Biochemist: How does a binder grip a mostly helical surface where leucines and isoleucines lie among carboxylates and arginines? It has to cover the hydrocarbon without stranding the charges. The target is a STAS/SEC14 domain-containing protein from Desulfovibrionaceae, and the design is a 79-residue minibinder.

Target: MAYTQIFTSKNEYLLCITDGVVDDAETFIEWALKLVAKAREARRTRILVDNRTLRLDLSPLDIITFANFLEDQGTAKLGLRLAVLSNPHNPETSRLVETALVNRSASYRSFRSQQEAQEWLLGEPLLSE

Starting design: SLSASLRRRVEELIRQAESQPERIEAEVVALVRDIFAEAEREGADPDAGLAEFFDILAKLPRRFFRNERAISQFRRELQ

Structure prediction before any mutation:
Amino acid sequence: MAYTQIFTSKNEYLLCITDGVVDDAETFIEWALKLVAKAREARRTRILVDNRTLRLDLSPLDIITFANFLEDQGTAKLGLRLAVLSNPHNPETSRLVETALVNRSASYRSFRSQQEAQEWLLGEPLLSE
Amino acid sequence: SLSASLRRRVEELIRQAESQPERIEAEVVALVRDIFAEAEREGADPDAGLAEFFDILAKLPRRFFRNERAISQFRRELQ
């Protein structure tokens, strides 16, 4: 197994902690589908994703393949809001993932600070989100 | 947004996708690198240019993305 993914239901959001390596689009898609399934099971739309120890070993083509797949599945209709704590050793890859998902699949933003992530996740959403 | 020269390169990538699919990954990597480099030279944030680049790439037929990664994935199955 390339990664572990652990979910904890908090008072106002679902916490997802990921550790390990994601090194291709299909693995990242699996990760996303498990997250969606857990959010639906928990009836949560606000997710704090702690990926600070997750290594994303993805090319830009992997990233756009991932984003296209999520768009094809209609995941934007689920109304999910994801605040992601990204790996500080993967800043370019994290930026590419966020950029590929903008206006496509879900409200998705990456943060370095847990406080900033929680404030955005639980604050008033913009109308387009 | 993309500079005029980078936008021309993205449009050329789109035109070449059908006839030279094996070059797509290398050119996508080069374009991402050059978008970052241009933003750095200008003291700007690359986000708008990257977003435009990915929006244009999303218009390519899905087979260009799925086929390349599917082949890579099936390497693991052949072990």

Structural biologist: All the structures and binding changes here are computed, not measured. Each trial is built on and compared with the reference, the best design so far. Initially that is the starting design, which has no reliable placement on the target.

Biochemist: What happens with p.Phe36Leu and p.Asp45Leu in the binder?

Structural biologist: The pair ranks worse. It removes an aromatic ring from helix 2 and a negative charge from a loop. Neither design docks convincingly, so contacts cannot explain the difference.

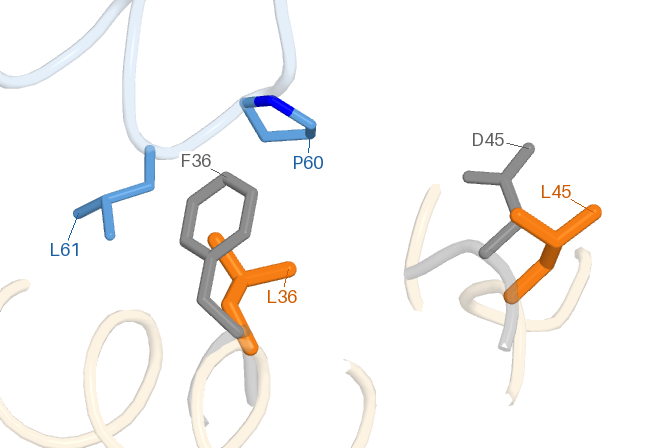
Binder mutations p.Phe36Leu and p.Asp45Leu with target Pro60 and Leu61, the old binder overlaid on the new pose, with old side chains gray, new ones orange and target residues blue. Throughout, dashed lines are the polar contacts of just the one model drawn; only those that persist from model to model count as bonds in the text.

Biochemist: And p.Ala58Gly, in helix 3?

Structural biologist: It is predicted to be tolerated, ranking about level, and is not kept. Glycine generally loosens a helix, but no cost shows here, and the placement stays uncertain.

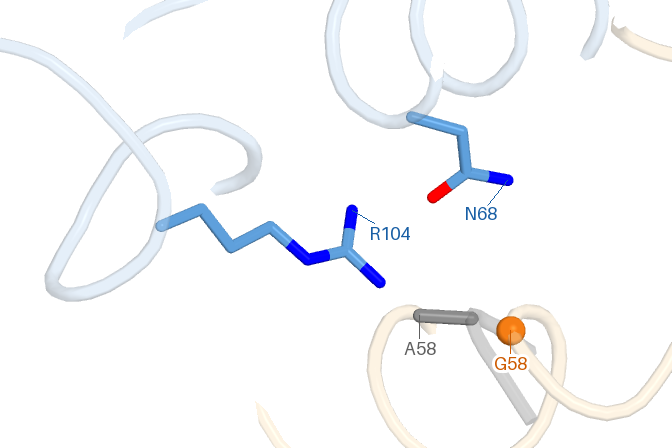
Binder p.Ala58Gly with target Asn68 and Arg104.

Biochemist: How about p.Phe36Met with p.Leu50Ser?

Structural biologist: Predicted binding is weaker. Helix 2 trades a ring for a flexible thioether, and helix 3 trades hydrocarbon for a hydroxyl. Lost hydrophobic bulk may matter, but there is no dependable pose to check.

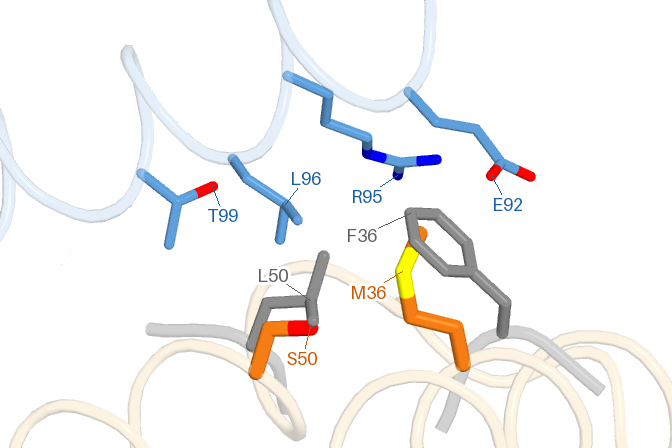
Binder p.Phe36Met and p.Leu50Ser with target Glu92, Arg95, Leu96 and Thr99.

Biochemist: What of p.Glu25Met plus p.Asp55Gln?

Structural biologist: They are predicted to be damaging. Helices 2 and 3 each lose a carboxylate, but with neither design securely placed, I cannot point to a broken interaction.

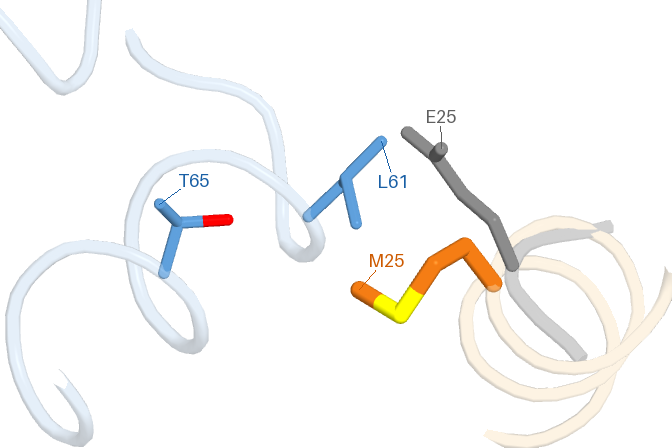
Binder p.Glu25Met with target Leu61 and Thr65, the old binder overlaid on the new pose.

Biochemist: Suppose p.Asp55Gln comes with p.Leu50His instead?

Structural biologist: That also ranks worse, with the docking still unresolved. A polar imidazole may be a poor substitute for leucine in helix 3, though either mutation could be responsible.

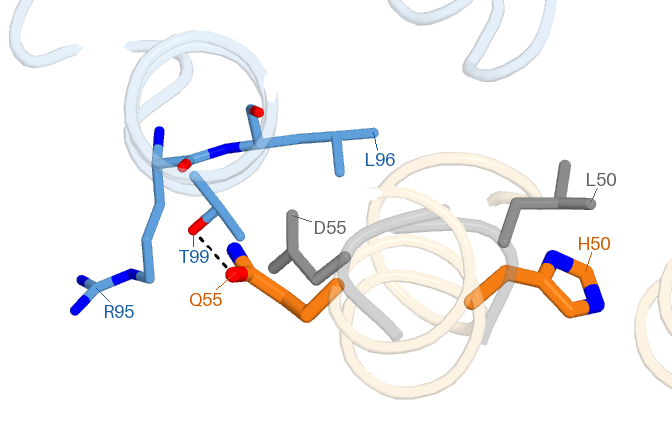
Binder p.Leu50His and p.Asp55Gln with target Arg95, Leu96 and Thr99, the old binder overlaid on the new pose.

Biochemist: And p.Asp55Asn alone?

Structural biologist: Predicted binding is essentially unchanged. The amide keeps aspartate's shape without its charge and just grazes target Asn103, where no contact could be assigned before. The starting design remains the reference.

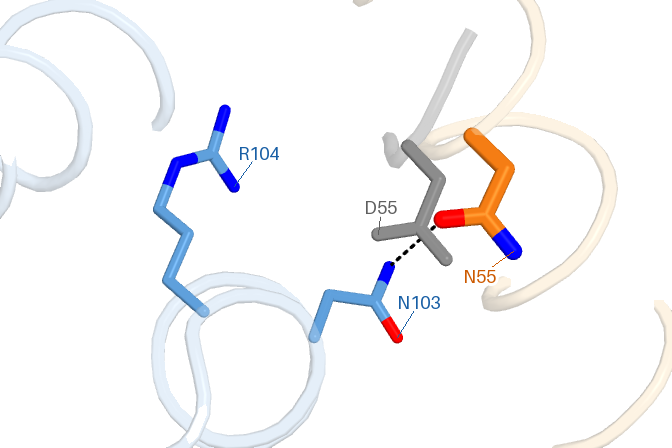
Binder p.Asp55Asn with target Asn103 and Arg104.

Biochemist: What do p.Val29Arg and p.Arg69Lys do together?

Structural biologist: They are predicted to be advantageous, and both enter the reference. The binder now has a credible pose, with Arg29 in helix 2 against target Ser59 and Lys69 in helix 4 against target Glu26. Long, basic side chains plausibly suit these polar spots on an acidic surface, but neither makes a salt bridge, and I cannot divide the credit.

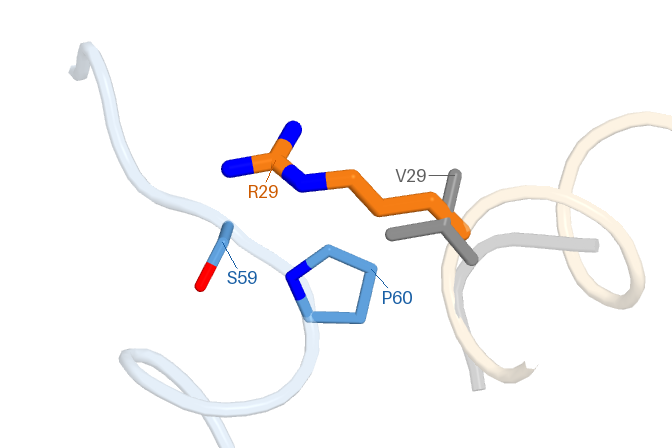
Binder p.Val29Arg with target Ser59 and Pro60.

Biochemist: From there, how does the loop mutation p.Phe65Leu fare?

Structural biologist: It is predicted to destabilize the complex. Binder Phe65 rests on target Ile64 and makes a backbone hydrogen bond to target Thr65; with leucine, the pose becomes uncertain. Leucine is hydrophobic too, so the ring's size or shape probably matters.

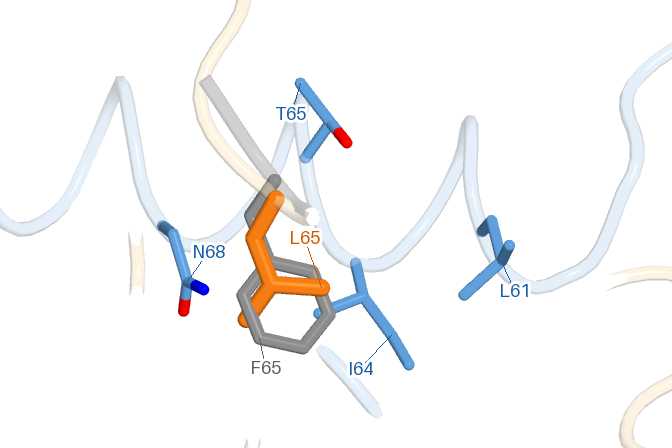
Binder p.Phe65Leu with target Leu61, Ile64, Thr65 and Asn68.

Biochemist: Take p.Phe54Gly with p.Asn67Ser.

Structural biologist: Predicted binding is far weaker, and no clear pose survives. Phe54, in binder helix 3, covers target Ile64, Leu96, Thr99 and Ala100, whereas loop residue Asn67 only brushes target Glu26 and Thr65. I suspect that glycine leaves this largely nonpolar patch bare, though the trial does not isolate it.

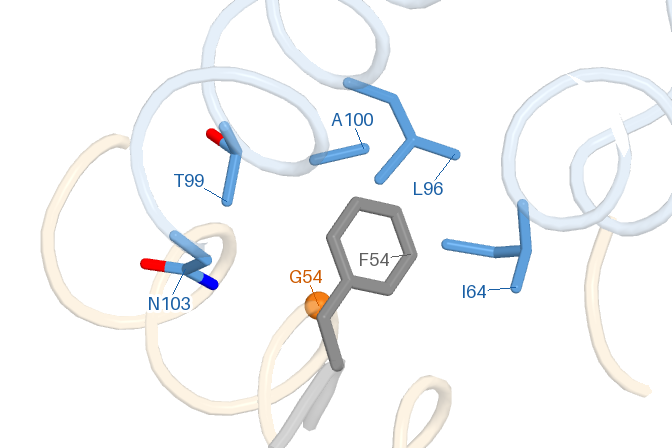
Binder p.Phe54Gly with target Ile64, Leu96, Thr99, Ala100 and Asn103.

Biochemist: What about p.Glu25Gln and p.Phe64Thr?

Structural biologist: They rank far worse, and the placement becomes unreliable. In the reference, binder Glu25 lies against target Ser59 and hydrogen-bonds to it, while loop residue Phe64 hardly reaches target Thr65. The amide may be a poorer acceptor, or the ring may support the binder's own loop.

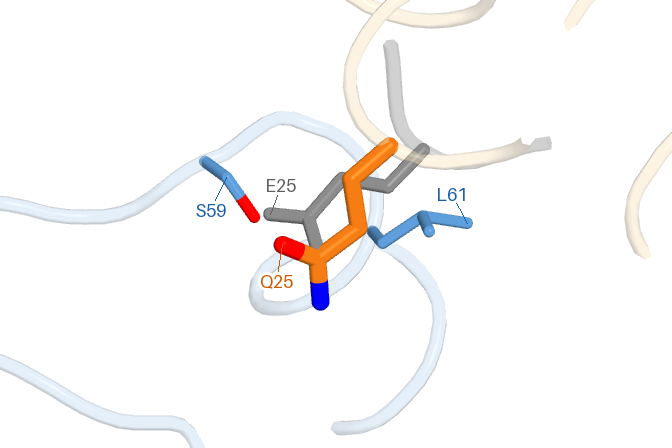
Binder p.Glu25Gln with target Ser59 and Leu61.

Biochemist: And p.Phe36Arg by itself?

Structural biologist: It is predicted to be severely damaging. Binder Phe36 leans on target Glu92, so arginine might seem a natural partner, yet the defined pose is lost. The position appears to need nonpolar packing more than a complementary charge.

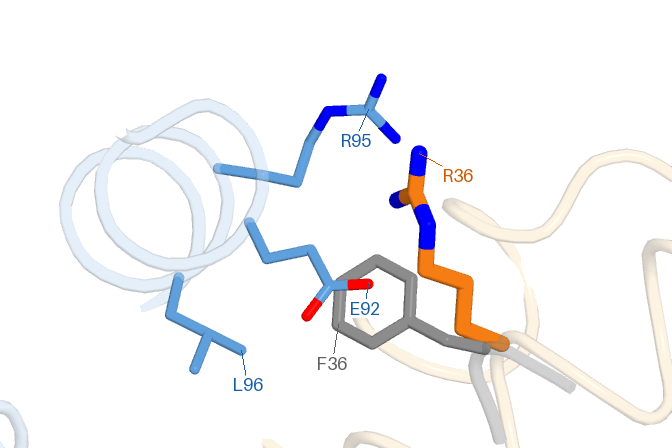
Binder p.Phe36Arg overlaid on the earlier pose, with target Glu92, Arg95 and Leu96.

Biochemist: What does p.Gln73Lys do in helix 4?

Structural biologist: It is predicted to stabilize the complex and joins the reference. Glutamine only skims target Glu30, whereas lysine forms a salt bridge with target Glu26. Turning a marginal contact into a charge pair likely explains the gain.

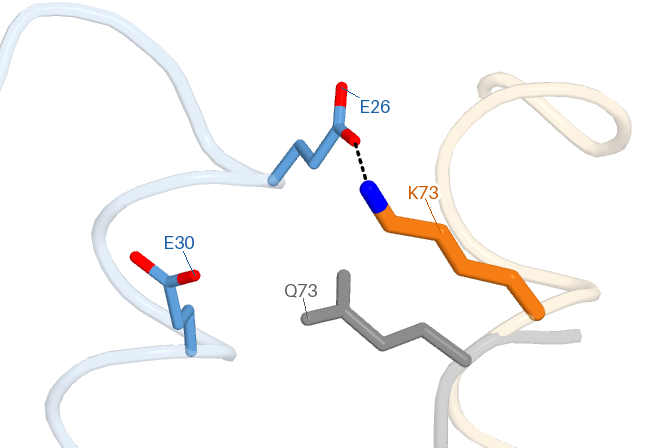
Binder p.Gln73Lys with target Glu26 and Glu30.

Biochemist: How do p.Glu25Leu and p.Leu50Phe compare with that?

Structural biologist: They rank much worse. Binder Glu25 sits against target Ser59, and binder Leu50 against target Leu96 and Thr99, but the variant has no trustworthy placement. Leucine cannot hydrogen-bond through its side chain, and phenylalanine may crowd its neighbours; either could contribute.

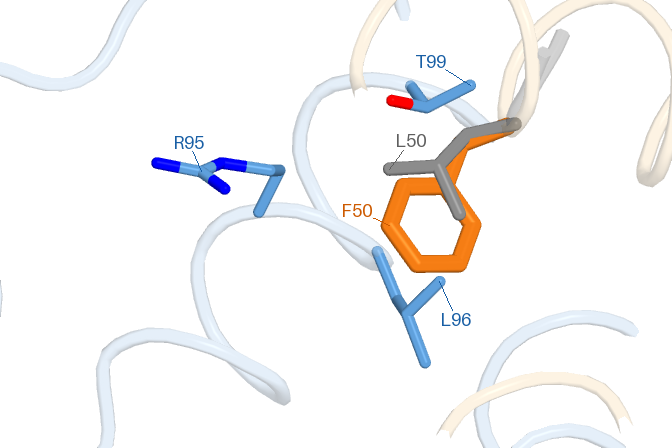
Binder p.Leu50Phe with target Arg95, Leu96 and Thr99.

Biochemist: And p.Asp47Leu combined with p.Phe65Leu?

Structural biologist: The pair is predicted to destabilize the complex greatly, leaving the pose undefined. Asp47, in binder helix 3, makes a salt bridge to target Arg95 that leucine cannot, and binder Phe65 contacts target Ile64. Since p.Phe65Leu alone costs less in an earlier reference, losing the charge pair probably adds harm.

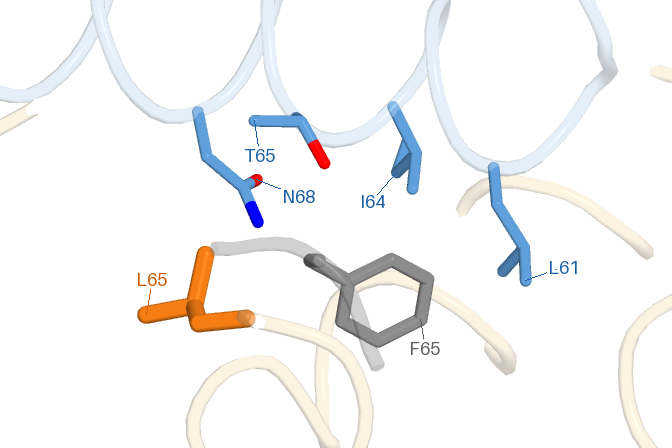
Binder p.Phe65Leu with target Leu61, Ile64, Thr65 and Asn68.

Biochemist: What does p.Phe36Arg do now that the binder carries Lys73?

Structural biologist: Predicted binding is again far weaker. Here the ring meets both Glu92 and Arg95 of the target, and the arginine variant has no settled pose. Repulsion from Arg95 could compound the lost packing.

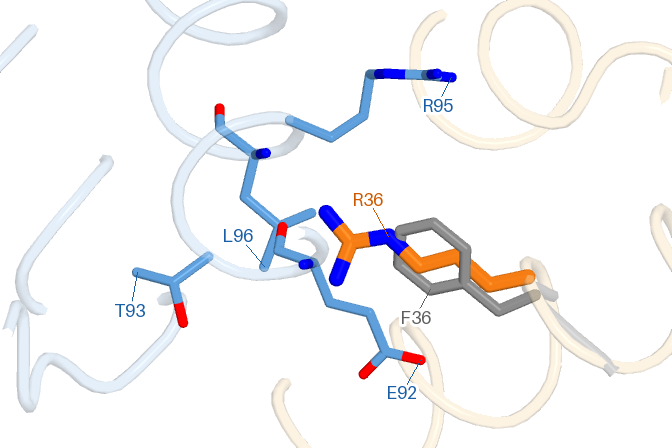
Binder p.Phe36Arg overlaid on the earlier pose, with target Glu92, Thr93, Arg95 and Leu96.

Biochemist: And p.Phe36Arg together with the reversion p.Lys69Arg?

Structural biologist: That ranks far worse too, without a reliable pose. Binder Lys69 has no persistent target partner in this reference, so removing the ring from target Glu92 and Arg95 seems sufficient explanation.

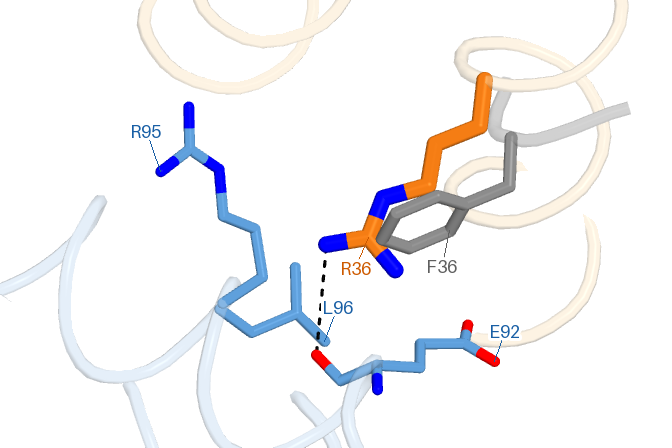
Binder p.Phe36Arg with target Glu92, Arg95 and Leu96.

Biochemist: What about p.Ile24Leu, in helix 2?

Structural biologist: Predicted binding is far stronger, and this becomes the reference. Isoleucine scarcely reaches target Leu61, while leucine settles against it. Moving the branch one carbon outward may improve the fit, and leucine generally suits helices better.

The surroundings shift as well. Binder Glu25 moves from target Ser59 to Leu61, and binder Leu50 gains target Arg95 while leaving Thr99. Binder Arg62 picks up target Asn68, and binder Asp55 loses its hydrogen bond to target Asn103. The benefit may therefore reflect a wider reseating.

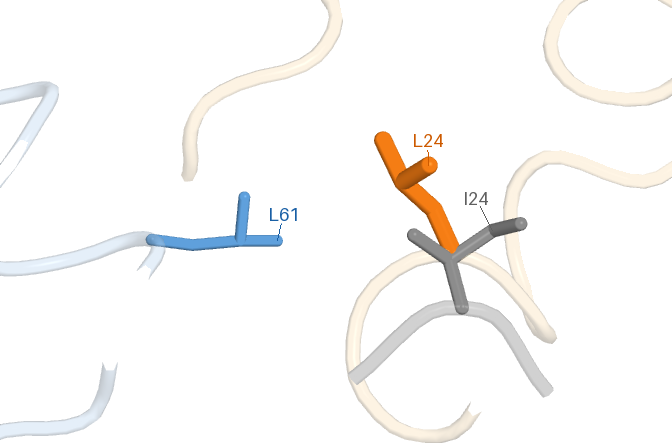
Binder p.Ile24Leu with target Leu61.

Biochemist: Next door, how does p.Glu25His fare?

Structural biologist: It is predicted to be very damaging. Histidine touches target Leu61 as glutamate does, so that contact does not explain it. Farther away, binder Lys73 and Phe74 lose their packing against target Glu26, suggesting a disturbance across the interface.

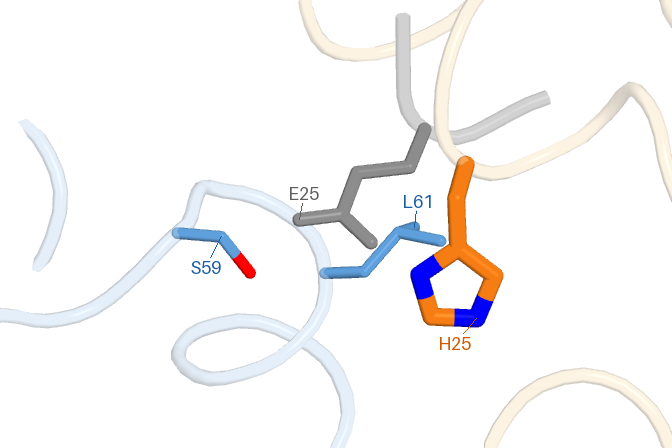
Binder p.Glu25His with target Ser59 and Leu61.

Biochemist: And p.Glu25Ile?

Structural biologist: It ranks far worse. Despite being more hydrophobic, isoleucine makes only glancing contact with target Leu61. Binder Val28 loses Leu61, binder Ala51 loses its backbone hydrogen bond to target Asn103, and binder Arg62 leaves target Asn68. New contacts, from binder Phe36 to target Leu96 and from binder Asp47 and Leu50 to target Thr99, apparently do not compensate. Glutamate may help set the binder's orientation.

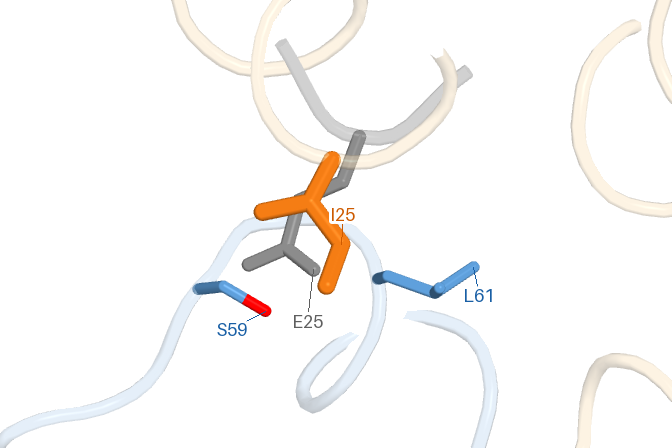
Binder p.Glu25Ile with target Ser59 and Leu61.

Biochemist: Which design is best overall?

Structural biologist: The one carrying p.Ile24Leu, p.Val29Arg, p.Arg69Lys and p.Gln73Lys. It ranks far better than the start, and its interface is predicted with confidence.

Final design: SLSASLRRRVEELIRQAESQPERLEAEVRALVRDIFAEAEREGADPDAGLAEFFDILAKLPRRFFRNEKAISKFRRELQ

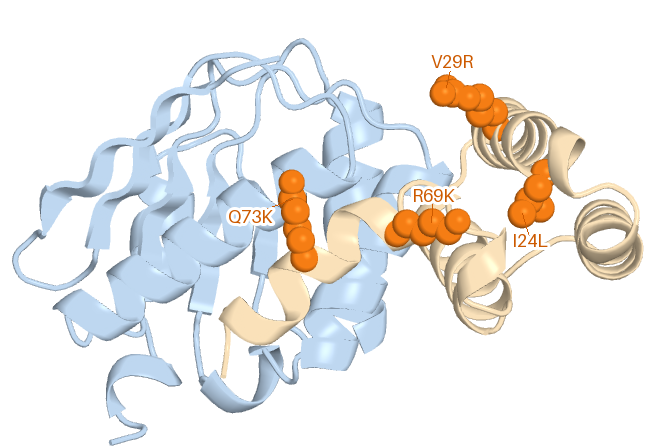
The whole final complex, with the target pale blue, the binder pale orange and side chains that differ from the start as orange spheres.

Biochemist: So what does this target want from a binder?

Structural biologist: The predictions favor closely fitted nonpolar side chains, especially leucine at binder position 24 against target Leu61. They favor keeping binder Phe36 against target Glu92 and Arg95, and binder Phe65 on target Leu61 and Ile64. Binder Phe54 and Leu50 cover the patch around target Leu96, though their evidence comes from paired mutations. Binder Ile71, Phe74 and Leu78 together cover target Ile29, Leu33 and Phe69, but no trial tests them.

Around that packing, the predictions favor matched charges: binder Lys73 with target Glu26 and, less directly supported, binder Asp45 and Asp47 with target Arg95. Binder Arg62 also pairs with target Asp72, untested, while binder Arg29 and Lys69 are supported only jointly.

They argue against arginine at binder position 36, leucine at 65 and probably glycine at 54. They also favor keeping glutamate at 25, where histidine and isoleucine each rank far worse, even though the neighbouring target residue is a leucine.